Client: The target is tetratricopeptide repeat protein 12 from Ditrysia: MDKNAWMASVERDAAERAHDKRVRRERAQTLKTRAAKAFRRGDYSGALSCYNKALEQIKDDPTVYCDRALTNVKLKDYQKVFPDCETALRLNEKSYKARIYKAKAHKELEEIDKYEESRKELEEIFPQHKELTDYFLNKKEESEEEN

The starting nanobody, numbered sequentially, is: QVQLVESGGGLVQAGGSLRLSCAASGRTSSIAFMGWFRQAQGKEREFVATIVLPIGSTYYTNSVKGRFTISRDDATNTVYLQMNSLKPEDTAIYYCAASRNFDRVLGRDEDDYDYWGQGTQVTVSS

Consultant: Every structure and outcome here is computed, not measured.

Client: The first design changes the binder's CDR3 with N101R, D103N and D114E. How does it fare?

Consultant: Binder Asn101 has no lasting contact. Asp103 touches target Phe39 and Leu70 and forms a salt bridge with Lys74, while Asp114 pairs with target Arg40. The design ranks far worse, with no reliable placement on the target. The blame cannot be divided among the changes.

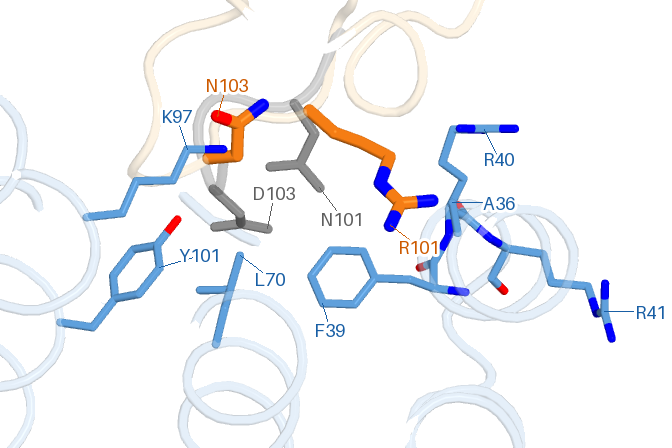
D103N and N101R are overlaid on the earlier pose, with old side chains gray, new ones orange and target residues, including Phe39, Arg40 and Leu70, blue. Each close-up shows one of several predicted models, with close polar atoms joined by dashes; the text counts only contacts that most of the models share.

Client: What about Y113D, also in CDR3?

Consultant: Tyr113 only grazes target Arg40. The calculation strongly disfavors the change and finds no dependable pose. So faint a contact cannot explain that; perhaps the ring supports the loop's shape.

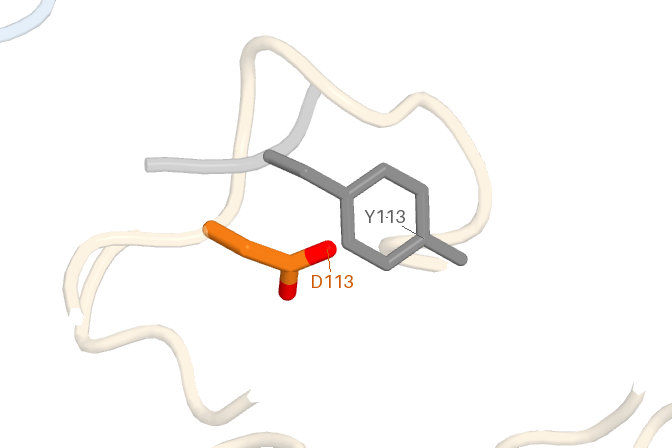
Y113D is shown, with no target residue near enough to draw.

Client: Next come I55L and Y59F in CDR2, with D103T.

Consultant: Ile55 lies against target Glu131, Leu132 and Tyr135, Tyr59 rests on target His129, and Asp103 has its salt bridge. This design ranks far worse. Its position on the target is uncertain, and no single change can be held responsible.

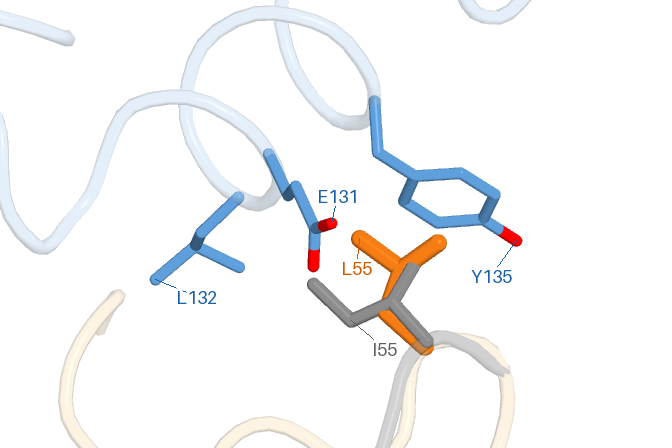
I55L is overlaid on the earlier pose beside target Glu131, Leu132 and Tyr135.

Client: And V52T, Y59Q and D103Y?

Consultant: Val52 in CDR2 has no steady partner, while Tyr59 meets target His129 and Asp103 pairs with target Lys74. The ranking is about the same, so the start remains the running best. Thr52 brushes target Leu132, and Gln59 keeps the His129 contact. Tyr103 touches target Leu70 and Phe136 and hydrogen-bonds to Glu141, while binder Asp109 pairs with target Lys97. These gains may offset the lost salt bridge.

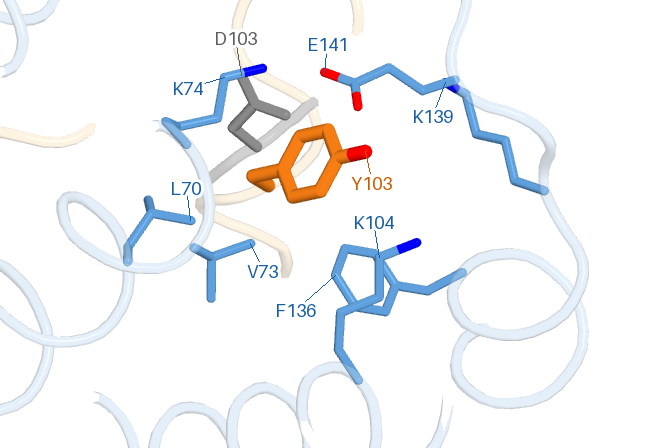
D103Y appears among target Leu70, Lys74, Phe136 and Glu141.

Client: What does R104N do in CDR3?

Consultant: Arg104 makes a hydrogen bond to target Tyr51 and a salt bridge to Asp67. The design ranks worse and cannot be placed with confidence. Asparagine may be too short to reach across this part of the site.

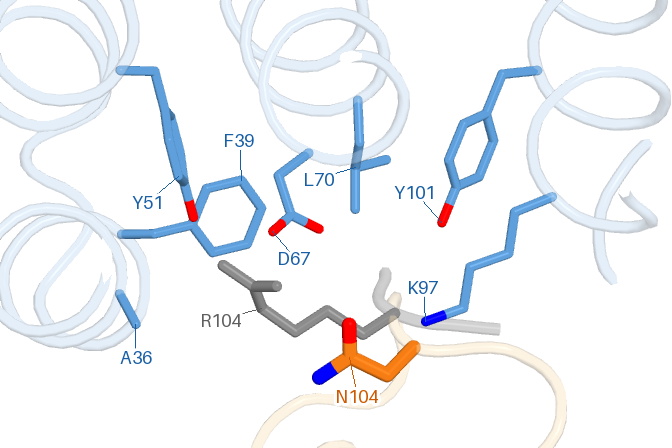
R104N is shown with target Phe39, Tyr51, Asp67 and Leu70.

Client: How about D103M alone?

Consultant: Asp103 touches target Phe39, Leu70 and Lys74 and has a backbone hydrogen bond with target Tyr101. The change is neither favored nor disfavored, and is not kept. Methionine preserves that bond and lies against target Leu70, Lys74 and Phe136, suggesting that nonpolar packing can stand in for the charge pair.

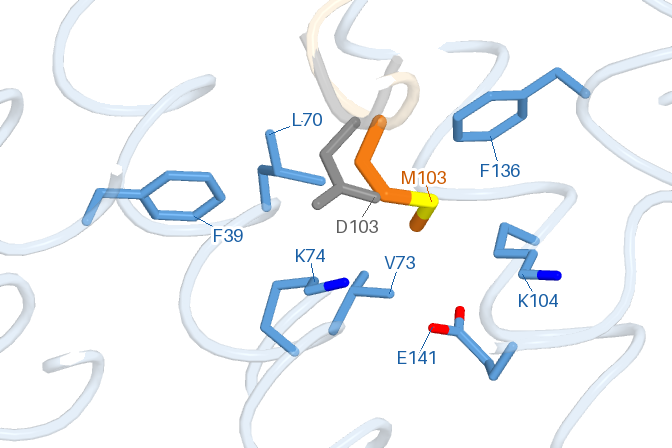
D103M sits near target Leu70, Lys74 and Phe136.

Client: Then D111Y, further along CDR3?

Consultant: Asp111 rests on target Ala36, with a backbone hydrogen bond to Arg40. This design ranks far better and becomes the running best. Tyr111 spreads across target Lys32, Thr33 and Ala36 and hydrogen-bonds to Gln29. The ring probably covers helix surface that aspartate cannot reach, outweighing the loss of binder Asp114's salt bridge and Arg104's bond to target Tyr51.

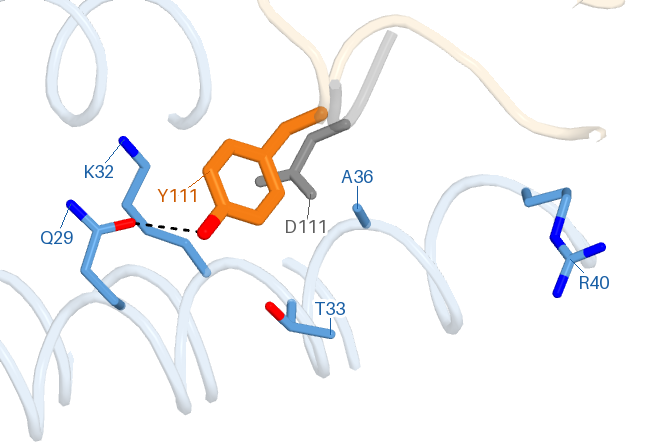
D111Y faces target Gln29, Lys32, Thr33, Ala36 and Arg40.

Client: With Tyr111 in place, what does R104Y do?

Consultant: Arg104 now leans on target Phe39 and Leu70 while pairing with Asp67. The design ranks about level with the running best and is not adopted. Tyrosine keeps both packing contacts without the salt bridge, and binder Asp114 pairs with target Arg40 again. Bulk may matter more than charge at 104.

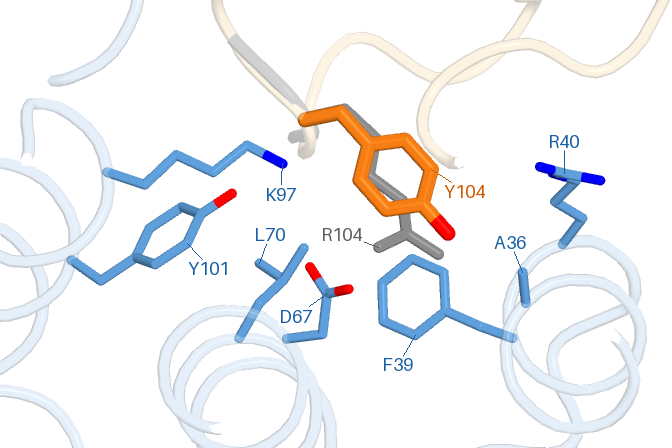
R104Y is shown beside target Phe39, Asp67 and Leu70.

Client: And F102R in CDR3?

Consultant: Phe102 nestles against target Leu132, Tyr135, Phe136 and Lys139. The calculation disfavors this change. Arg102 has only a backbone hydrogen bond with Lys139, and neighboring Asp103 loses target Leu70 and Tyr101. Despite some new contacts elsewhere, a flexible, charged chain seems a poor substitute for a ring on this largely nonpolar patch.

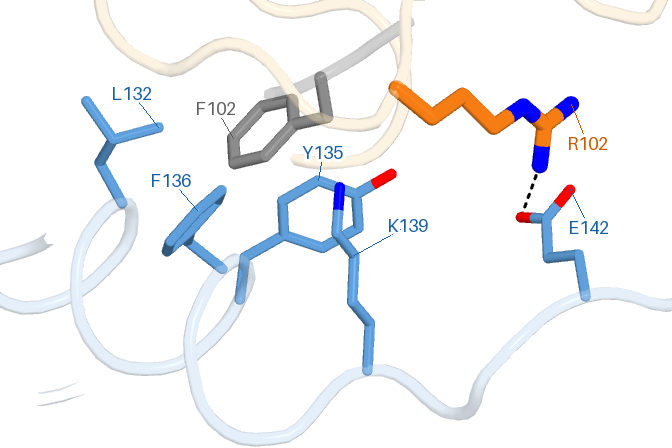
F102R appears with target Leu132, Tyr135, Phe136 and Lys139.

Client: Back in CDR2, what happens with Y59G?

Consultant: Tyr59 rests on target His129 and hydrogen-bonds to it. The design ranks better, so Gly59 joins Tyr111 in the running best. Glycine makes no stable contact, and the contacts do not explain the gain. Removing the ring might let the loop settle differently.

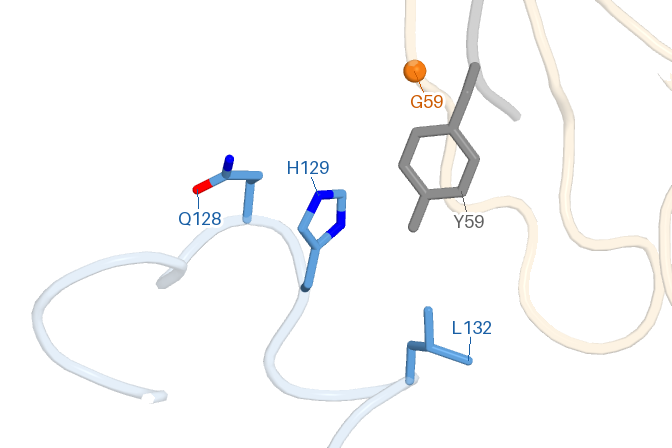
Y59G is shown near target Gln128, His129 and Leu132.

Client: Suppose G59Y, R104Y and Y111N come together.

Consultant: Gly59 has no partner, Arg104 pairs with target Asp67, and Tyr111 covers target Lys32 and Thr33. The combination ranks worse. Tyr59 meets target His129 and Leu132, Tyr104 meets target Phe39 and Leu70, and Asn111 touches target Ala36 with a backbone bond to Arg40. Giving up two favored residues is the likely cost, though their shares are unknown.

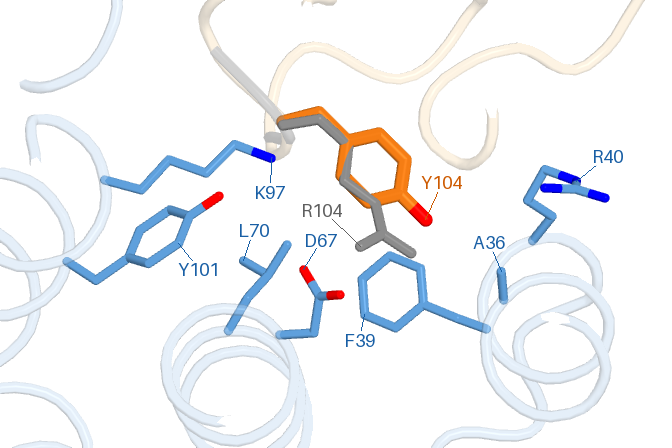
R104Y lies among target Phe39, Asp67, Leu70 and Lys97.

Client: What of F102Y, R104Y and D114A?

Consultant: In the running best, Phe102 touches target Tyr135 and Asp114 touches target Arg40. Arg104 pairs with target Asp67 but sits near the similarly charged Lys97. The calculation favors this design, and all three changes carry forward. Tyr102 and Ala114 keep their predecessors' partners, while Tyr104 settles on target Phe39 and Leu70. Easing charge repulsion may help, but R104Y alone makes no difference in an earlier design, so no one change earns the credit.

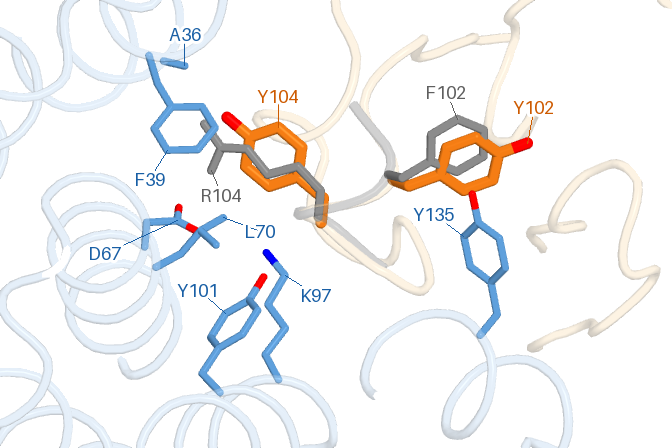
R104Y and F102Y are shown with target Phe39, Leu70, Lys97 and Tyr135.

Client: From there, how does D103R fare?

Consultant: Asp103 now forms salt bridges with target Lys74 and Lys139, besides contacting Leu70 and Tyr101. The design ranks far worse, and no trustworthy pose emerges. Those lysines probably repel arginine, which would fit the earlier tolerance of uncharged methionine and tyrosine.

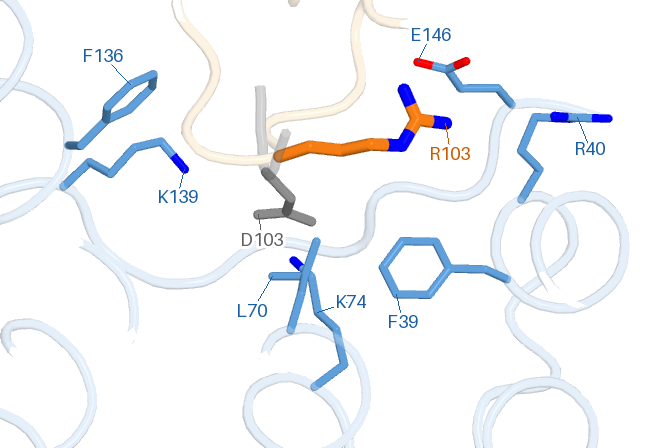
D103R appears with target Leu70, Lys74 and Lys139.

Client: And V105L, in the same loop?

Consultant: Val105 fits against target Tyr96, Ile100 and Phe136. The change is strongly disfavored. Leucine keeps those partners and adds target Lys97, Tyr101 and Leu132, but binder Asp103 and Asp109 lose their packing against target Lys74 and Thr63, respectively. The larger side chain may wedge the loop out of position even while touching more of the target.

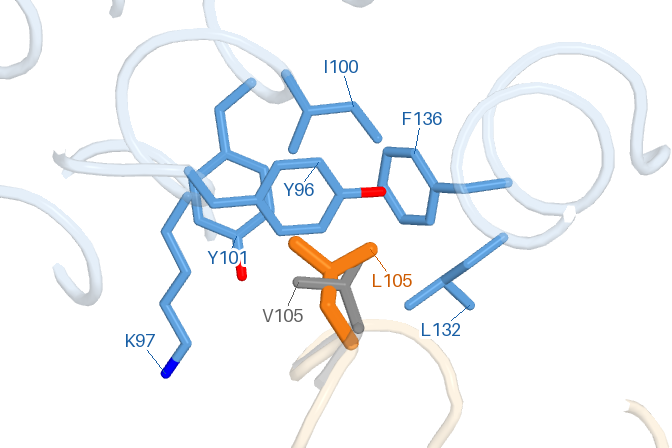
V105L is surrounded by target Tyr96, Lys97, Ile100, Tyr101, Leu132 and Phe136.

Client: What if V105L comes with I55V and Y111N?

Consultant: Val105 sits in that same pocket, Ile55 on target Glu131, Leu132 and Tyr135, and Tyr111 on target Lys32 and Thr33. This design ranks far worse. Val55 retains its partners, Leu105 spreads as before, and Asn111 hydrogen-bonds to Thr33 but leaves Lys32. Leucine could account for the drop, so the other effects stay unclear.

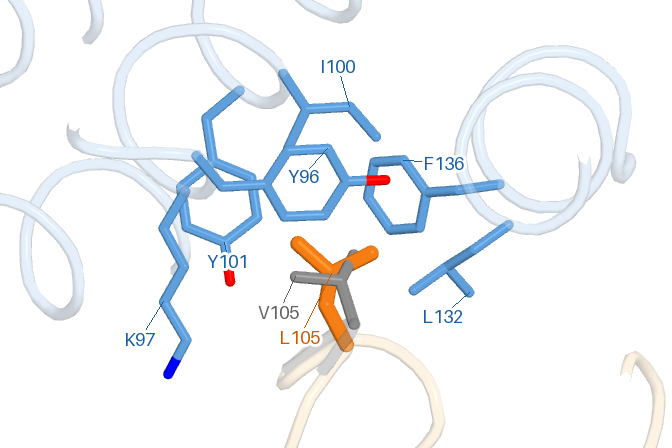
V105L is shown with target Tyr96, Ile100 and Phe136.

Client: And V105L with E110P and Y111N?

Consultant: Glu110 in CDR3 has no regular contact, and Val105 and Tyr111 start as just described. The calculation disfavors this design heavily. Pro110 gains no partner, Leu105 and Asn111 repeat their contacts, and binder Leu106 loses target Tyr96. Crowding at 105 is again plausible, while proline's own effect cannot be separated.

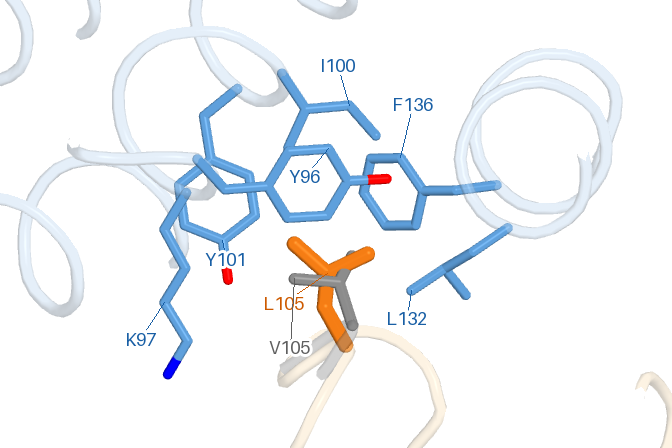
V105L appears beside target Tyr96, Tyr101, Leu132 and Phe136.

Client: What does A114W do?

Consultant: Ala114, late in CDR3, touches target Arg40. The design ranks far worse. Tryptophan still meets Arg40, but the binder shifts: despite some new contacts, Asp103, Tyr104 and Val105 lose their packing against target Lys74, Phe39 and Tyr96, respectively. Making room for the big ring probably disturbs the center of the interface.

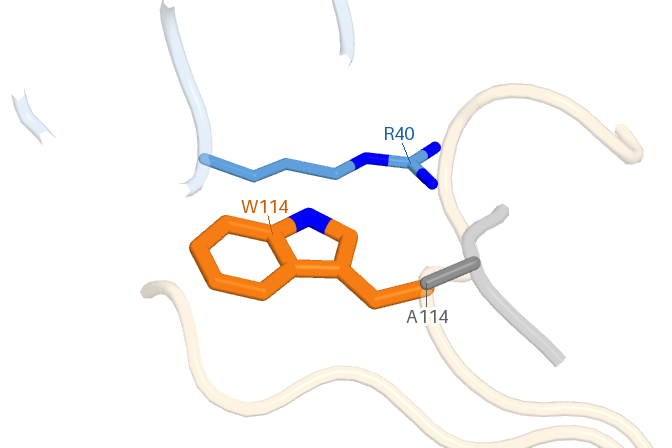
A114W is shown next to target Arg40.

Client: Which design is best overall?

Consultant: The one carrying Y59G, F102Y, R104Y, D111Y and D114A. It ranks far better than the start, and its interface is predicted with confidence.

Its sequence is: QVQLVESGGGLVQAGGSLRLSCAASGRTSSIAFMGWFRQAQGKEREFVATIVLPIGSTGYTNSVKGRFTISRDDATNTVYLQMNSLKPEDTAIYYCAASRNYDYVLGRDEYDYAYWGQGTQVTVSS

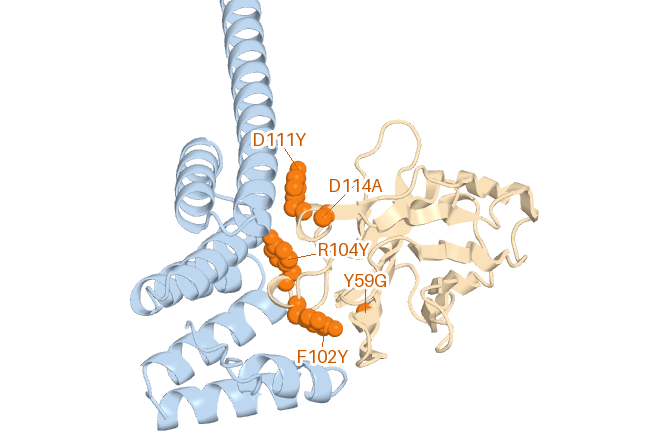
The whole final complex shows the target in pale blue and the binder in pale orange, with side chains that differ from the start as orange spheres.

Client: So what does this target want from a binder?

Consultant: The predictions favor a CDR3 that lays rings against the target's helices. The clearest case is tyrosine at 111, over target Lys32 and Thr33. Position 102 suits an aromatic ring against target Tyr135, and 104 a large side chain reaching target Phe39 and Leu70. Compact Val105 fits target Tyr96, Ile100 and Phe136, with binder Leu106 packing alongside.

Binder Asp103 and Asp112 pair with target lysines, although 103 also tolerates methionine. In CDR2, Ile55 covers target Leu132 and Tyr135, and glycine is favored over tyrosine at 59.

The predictions argue against arginine at 102 or 103, asparagine at 104, leucine at 105 and tryptophan at 114. They also favor Tyr113 over aspartate, even though it hardly reaches the target.